The site on this STAS domain-containing protein from Cellulomonas posed a mixed chemical problem. Leucines and other nonpolar residues from its helices and strands lay beside charged side chains, histidines and loops, so a binder had to cover greasy surface without leaving polar groups buried and unpaired. The binder was a nanobody of 119 residues. Structures and changes in binding alike were computed predictions, and none was measured in the lab.

Target sequence, possibly one domain of the protein: MTSLSAGDGAGLIRADHAAPHRLVMSGEVDLAVVSTLRRELGVDDDPVRLAQALDGVDEVDMTEVTFADSSALGVIGALVLARQRAGVAPLRVVGAGMPVRSVLEISGMAAFLDLR

Starting nanobody: EVQLVESGGGLVQPGGSLRLSCAASGRTGFLVKRGWFRQAPGQEREFVALISKRGDSTDYSDSAKGRFTISRDNAKNTVYLQMNSLKPEDTGVYFCAATAIGDEEPDYWGQGTQVTVSS

The predicted pose of the binder on its target:
Amino acid sequence: MTSLSAGDGAGLIRADHAAPHRLVMSGEVDLAVVSTLRRELGVDDDPVRLAQALDGVDEVDMTEVTFADSSALGVIGALVLARQRAGVAPLRVVGAGMPVRSVLEISGMAAFLDLR
Amino acid sequence: EVQLVESGGGLVQPGGSLRLSCAASGRTGFLVKRGWFRQAPGQEREFVALISKRGDSTDYSDSAKGRFTISRDNAKNTVYLQMNSLKPEDTGVYFCAATAIGDEEPDYWGQGTQVTVSS
Repeated sequence: MTSLSAGDGAGLIRADHAAPHRLVMSGEVDLAVVSTLRRELGVDDDPVRLAQALDGVDEVDMTEVTFADSSALGVIGALVLARQRAGVAPLRVVGAGMPVRSVLEISGMAAFLDLR
Repeated sequence: EVQLVESGGGLVQPGGSLRLSCAASGRTGFLVKRGWFRQAPGQEREFVALISKRGDSTDYSDSAKGRFTISRDNAKNTVYLQMNSLKPEDTGVYFCAATAIGDEEPDYWGQGTQVTVSS
């Protein structure tokens, strides 16, 4: 196995150009990827500020995600909390594979999501 | 859905000033960078200035540093380029640009506004 960092399975978080309310995750979404997102948005580690910067997101497409850790779940959790506080429809999560789906269910987060 | 509309271009003498504006509309929440590019006749479009979503990070081309200032007014969803000490070399069409989360290159462009610096 390679000695290269987790970044070799390079993860990405991006807006869907056709549907900017949709956030697309792909690859290995870990702390490095989430830190890049926070830097792009100009926010610190505060989940409230992260959710405010992502105002308008109502869907996360995880179809191409191969790995997601607690950092990635933190992004989902920040959006869940913000939507709960605003009293709007649950965040949609699309295309989560069995490993990611299982973690969302075990963590209890699935109860606050529209899993598709 | 995202629309960018530039204004403020015109004819100005060398040494003069212009302020360009770029109003954004539509679903702009995922735009993480806003900026300006320009294109002179017979040349490729070149970077001028960039500002982050929160306004706390700016970047300028070498030709813009010290003369141009990019800023934004979040209440109006508008980005500005203050251009001072204008030179004939600054002549061109100035395009407003916006970059979405996760992209390094602009995803959205305005139609452009003409700036002509002529003695």

Residues were numbered sequentially along each chain, without an antibody numbering scheme. Each candidate was made from, and compared with, the best design so far, called the working design.

The first candidate was F30I+I101W. In CDR1, F30 had rested on the target's A15 and P20. In CDR3, I101 had packed against target R14, L37 and L41 and made a backbone-to-backbone hydrogen bond with A15. The pair was predicted to destabilize the complex and was dropped. No reliable pose emerged. Tryptophan may have been too bulky, or isoleucine a poor substitute for a flat ring.

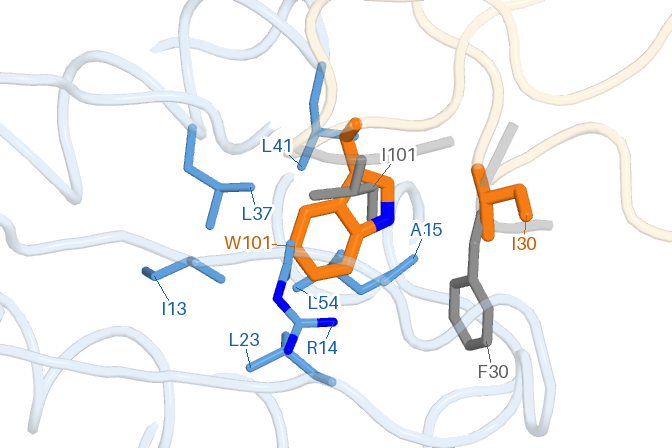
F30I+I101W near target A15, L37 and L41, with old side chains in gray, new ones in orange and target residues in blue. Throughout, dashed lines are the polar contacts of just the one model drawn; the discussion ignores those that don't recur across predictions.

A100I enlarged a CDR3 residue that had only grazed the target's A15. Predicted stability was about unchanged, and alanine stayed. The isoleucine packed on target A15 and H17, but this extra contact brought no evident benefit.

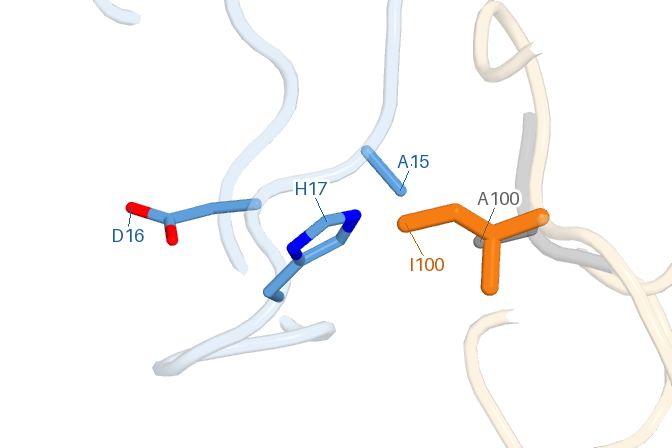
A100I beside target A15, D16 and H17.

F30Y+D56V added a hydroxyl to the ring lying on target A15 and P20, and replaced a CDR2 aspartate that had no steady contact. This candidate was predicted to destabilize the complex. Its placement was uncertain. The hydroxyl might have suited a nonpolar spot poorly, although D56V could also have disturbed its own loop.

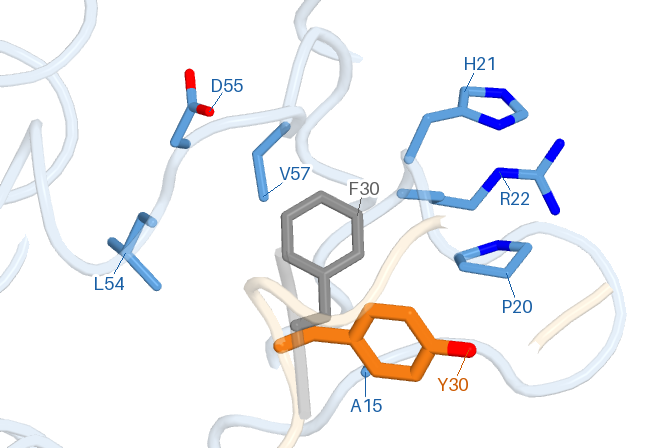
F30Y with target A15, P20, L54 and V57.

I101S+D107N changed two CDR3 residues: the isoleucine against target R14, L37 and L41, and an aspartate that had packed on and hydrogen-bonded to target H17. The prediction was a less stable complex, with no dependable pose. Serine would have covered little of the leucines, a plausible cost that could not be separated from the loss of the aspartate's charge.

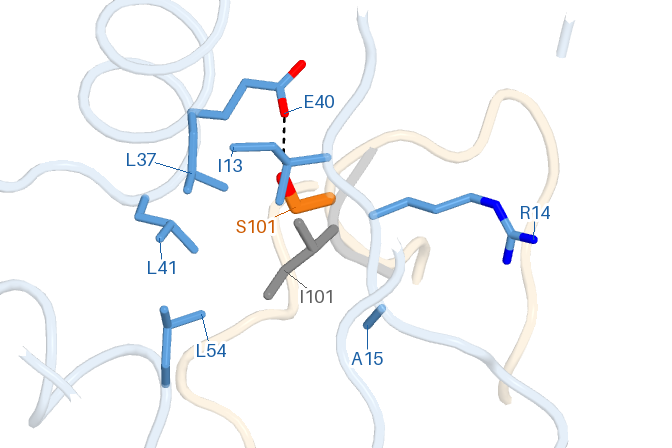
I101S with target R14, L37 and L41.

In R54Y+I101E, the same isoleucine changed along with a CDR2 arginine that had touched target G42 and hydrogen-bonded to its backbone. Together they were predicted to destabilize the complex, so the starting sequence remained the working design. The binder could not be placed with confidence. A carboxylate among leucines was probably unfavorable, though the tyrosine may have contributed.

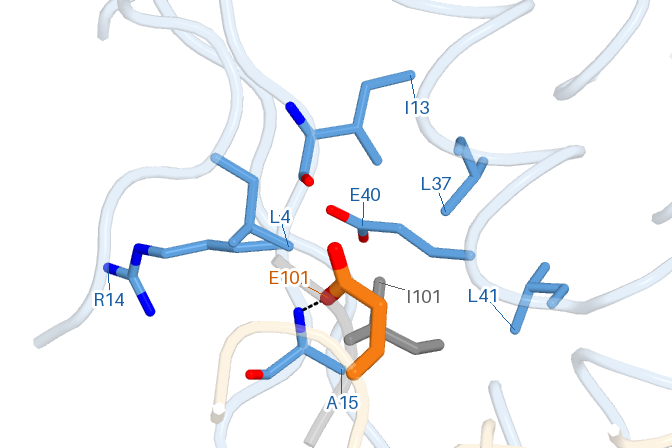
I101E with target R14, L37, E40 and L41.

V32T+D107Y altered a CDR1 valine lying on target E40 and the aspartate bonded to target H17. It was predicted to stabilize the complex greatly and became the working design. T32 still packed on E40, and Y107 packed on H17 without the hydrogen bond. The binder's Y108 also reached H17, while its I101 gained target I13. Aromatic rings may have suited the histidine, and threonine the polar glutamate, but neither change was tested alone.

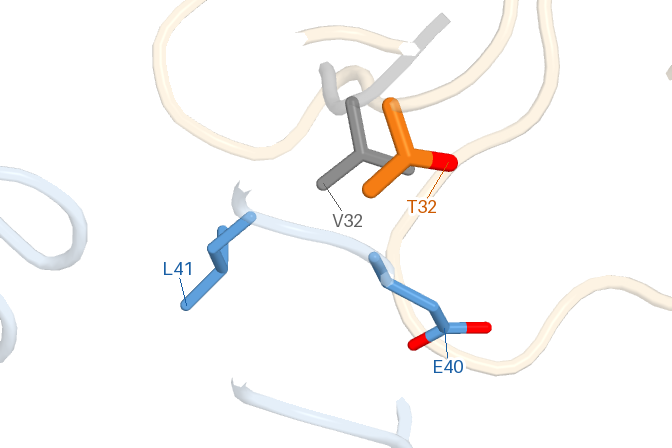
V32T beside target E40 and L41.

T32R+D103S replaced the threonine on target E40 and a CDR3 aspartate hydrogen-bonded to target H17. A large destabilization was predicted, and the changes were discarded. No trustworthy pose showed whether arginine could pair with E40. Its length may have outweighed the complementary charge, or the bond to H17 may have been missed.

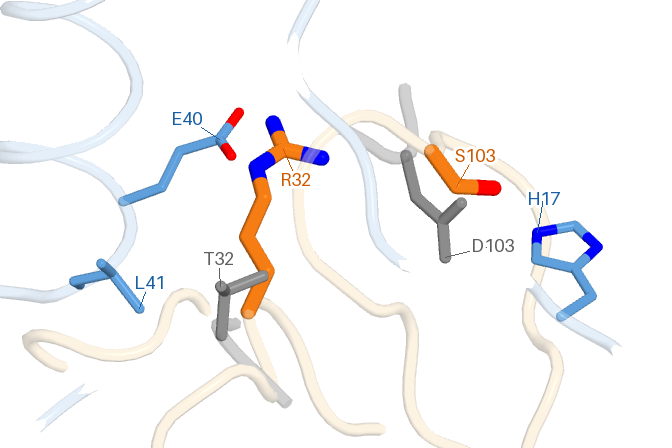
T32R+D103S with target H17, E40 and L41.

G29P+G102I replaced two glycines. G29 in CDR1 had brushed target L41 and A53, and the backbone of G102 in CDR3 had hydrogen-bonded to target E40. The complex was predicted to be far less stable, and its arrangement was unresolved. Both proline and a branched side chain restrict the backbone, so either loop might have lost a shape it needed.

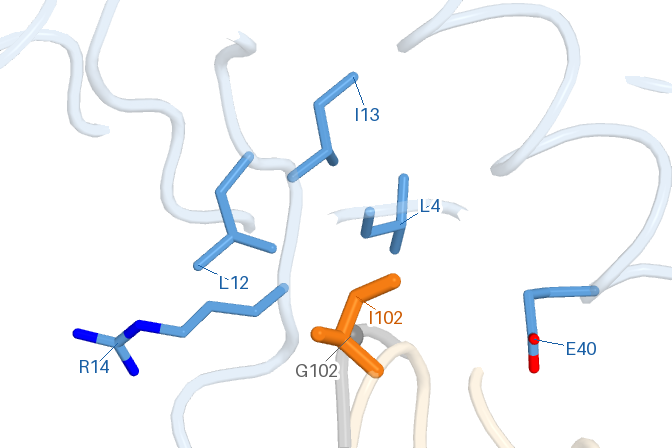
G102I with target L12, I13, R14 and E40.

G102Y changed only the glycine bonded to target E40. It was predicted to destabilize the complex and was not kept. The tyrosine packed on target L12, I13 and T36, and the binder's R27 reached target G56, but the E40 bond disappeared. Binder F30 also lost target P20, and I101 lost target I13. Making room for the ring apparently displaced more useful contacts.

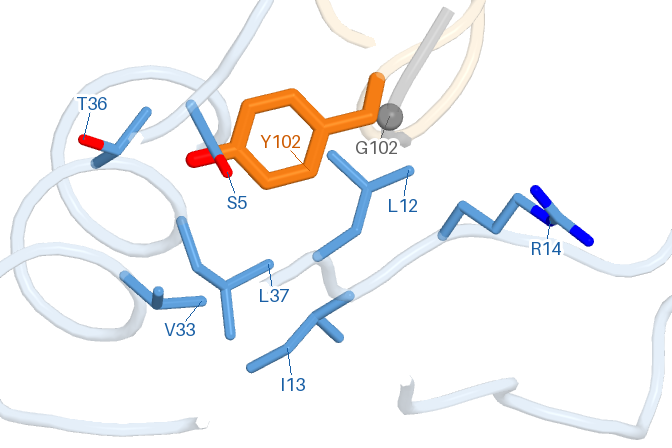
G102Y with target L12, I13 and T36.

R27Q+G102E combined another change to that glycine with one to a CDR1 arginine then resting on target P20. The predicted destabilization was large. Q27 scarcely reached target P20 and G56. E102 kept the backbone bond and packed on target L12 and R14, but brought its negative charge close to E40, while binder I101 lost target I13. Repulsion probably added to the cost of fitting a side chain here, and the glutamine's share was unknown.

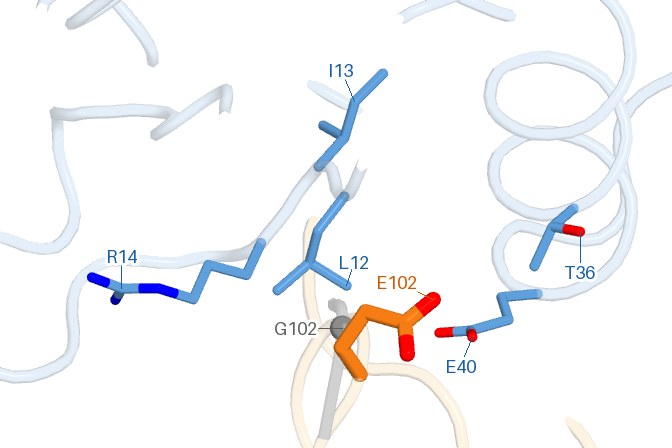
G102E with target L12, R14 and E40.

G29N gave a side chain to the glycine that had lightly touched target L41 and A53. This was predicted to stabilize the complex and was carried into the working design. The asparagine hydrogen-bonded to the backbone of target A53 and D55, and neighboring binder F30 exchanged target A15 for L54. A short amide seemed well matched to the backbone groups available where the target's helix gave way to a loop.

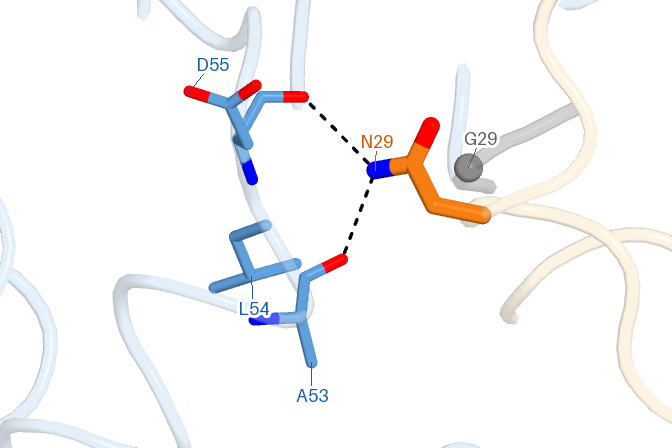
G29N beside target A53, L54 and D55.

R27K+G102S changed the arginine, by then lying on target G56, and the glycine bonded to target E40. The predictions showed a destabilized complex, and neither change was retained. K27 made only glancing contact with target D55 and G56. S102 kept the E40 bond and packed on target L12 and R14, but binder I101 lost its backbone bond to target A15. Even a small side chain may have shifted CDR3, although the lysine could have shared the blame.

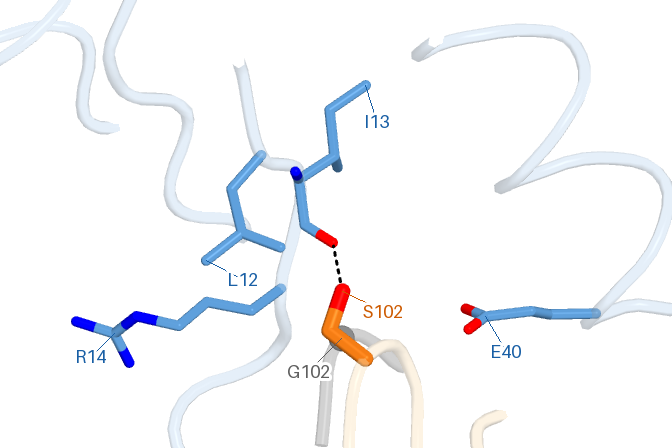
G102S with target L12, R14 and E40.

G102F placed a nonpolar ring at the same glycine, the backbone partner of target E40. On its own, it was predicted to destabilize the complex severely. No credible pose was found. As with tyrosine, crowding or a lost glycine conformation was a likely cause, but the contacts did not explain why phenylalanine fared worse.

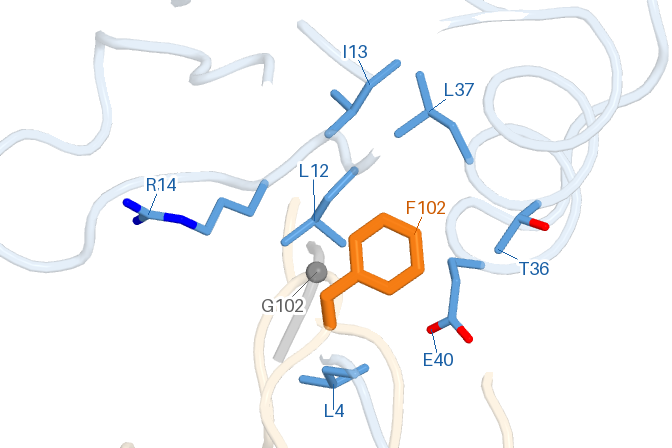
G102F with target L12, I13, T36 and E40.

I101L+G102W changed that glycine and the adjacent isoleucine, which had packed on target I13, R14, L37 and L41 and bonded to the A15 backbone. A much less stable complex was predicted, without a well-defined pose. Since smaller rings at binder position 102 had already been costly, the result said little about leucine at 101.

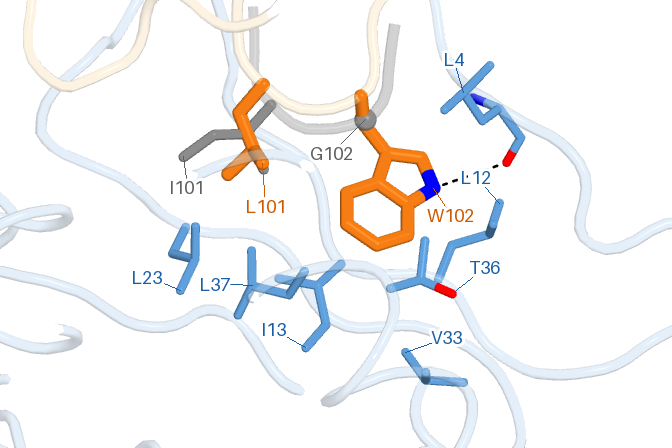
I101L+G102W with target L12, I13, T36 and L37.

T32L+Y107L put leucines in place of the threonine on target E40 and the tyrosine on target H17. This was predicted to destabilize the complex strongly, leaving the working design as it was. The binding geometry was uncertain. Nonpolar bulk apparently could not replace the small polar residue, the aromatic ring, or both.

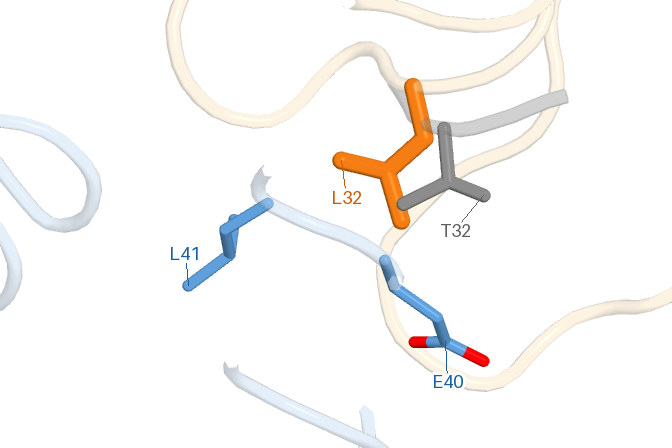
T32L beside target E40 and L41.

N29R lengthened the residue bonded to the backbone of target A53 and D55. Destabilization was predicted, so asparagine stayed. The arginine bonded instead to the backbone of target Q52 and packed on D55. It was probably too long to reproduce the amide's bonds, and a nearby opposite charge did not compensate.

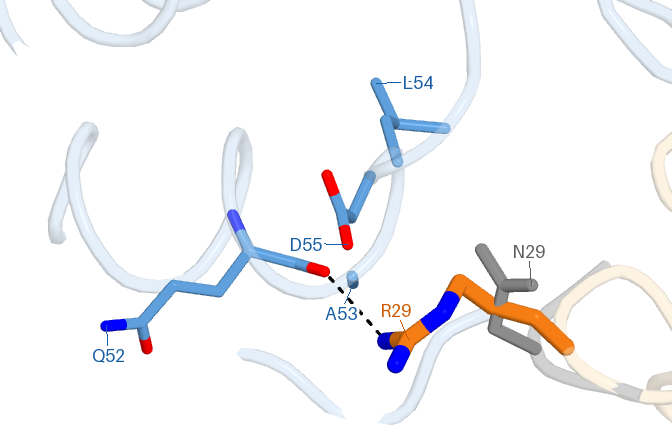
N29R with target Q52, A53 and D55.

R54K+Y108F made conservative changes to the CDR2 arginine, which now only packed on target G42, and the CDR3 tyrosine on target H17. The pair was predicted to stabilize the complex and became the working design. K54 and F108 kept the same partners, so the contacts offered no explanation for the gain.

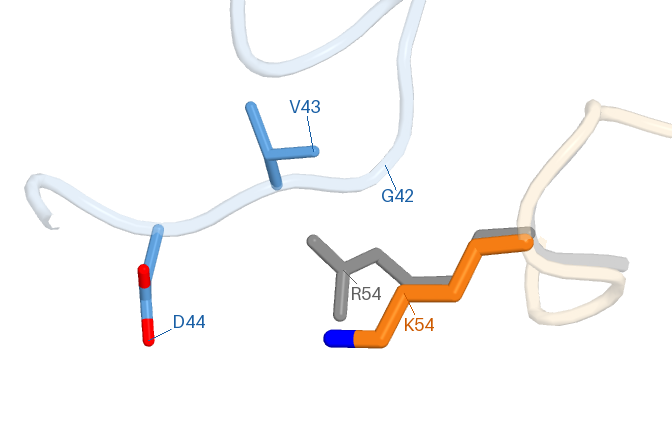
R54K beside target G42, V43 and D44.

K54R reversed the change next to target G42 while keeping the binder's F108. It was predicted to destabilize the complex, and lysine was retained. Arginine again packed on G42. This isolated a preference for lysine in this background, perhaps because its smaller tip fitted the target loop more easily.

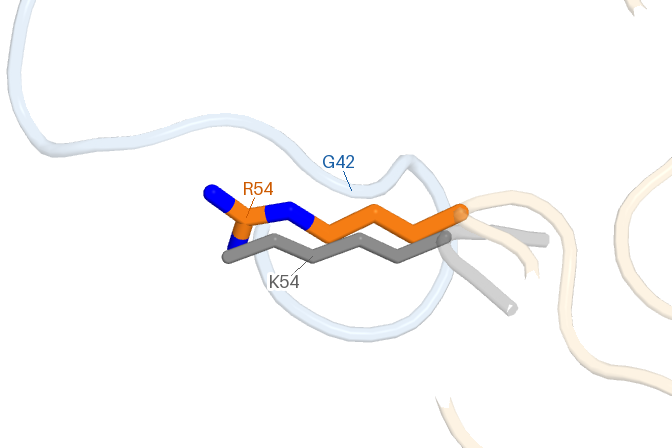
K54R beside target G42.

K54R+A100I paired that reversal at target G42 with enlargement of the alanine that skimmed target A15 and H17. The complex was predicted to be greatly destabilized, and the candidate was set aside. R54 remained on G42 and I100 packed on A15 and H17, but binder F108 lost H17. Because the loss exceeded that of K54R alone, the once neutral isoleucine appeared harmful here, possibly by competing with the ring for the histidine.

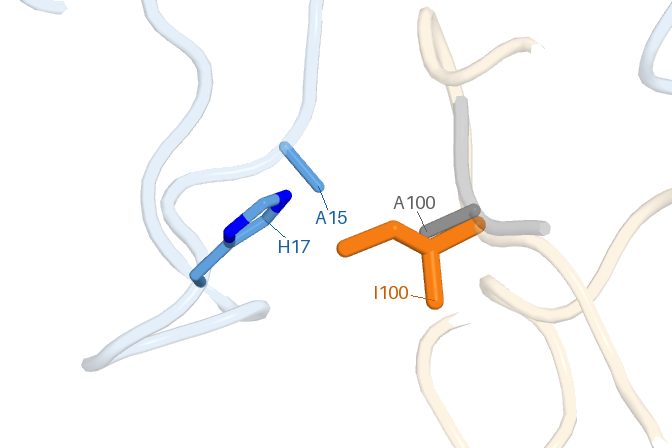
A100I beside target A15 and H17.

The best design overall carried G29N+V32T+R54K+D107Y+Y108F. Its modelled interface was confident, and the complex was predicted to be far more stable than the starting one.

Final nanobody: EVQLVESGGGLVQPGGSLRLSCAASGRTNFLTKRGWFRQAPGQEREFVALISKKGDSTDYSDSAKGRFTISRDNAKNTVYLQMNSLKPEDTGVYFCAATAIGDEEPYFWGQGTQVTVSS

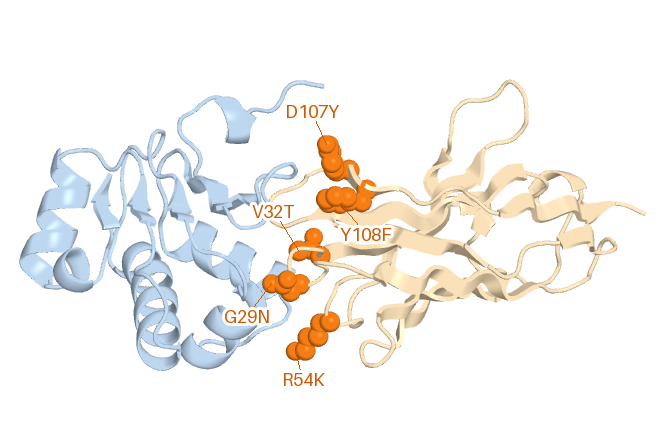
The whole final complex, with the target in pale blue, the binder in pale orange and side chains that differ from the start as orange spheres.

The predictions favored a CDR3 with nonpolar I101 against target I13, R14, L37 and L41, its backbone bonded to A15, followed by glycine at 102 with its backbone bonded to target E40. Every candidate that altered either position lost predicted stability, although I101 was never changed alone. Around target H17, the preferred arrangement was binder D103 as a hydrogen-bond partner, aromatic rings at 107 and 108, and a small residue at 100.

In CDR1, the predictions favored a short amide at 29 for the backbone of target A53 and D55, phenylalanine at 30 against target P20, L54 and V57, and threonine at 32 beside target E40. In CDR2, K53 lay on target L41, and lysine was preferred to arginine at 54 beside target G42. The choices at binder positions 29, 54 and 102 rested on single changes, while most others were inferred from pairs. The main things to avoid were any side chain at 102, especially a ring or an acid, arginine at 29, and added bulk that gained new contacts at the expense of established ones.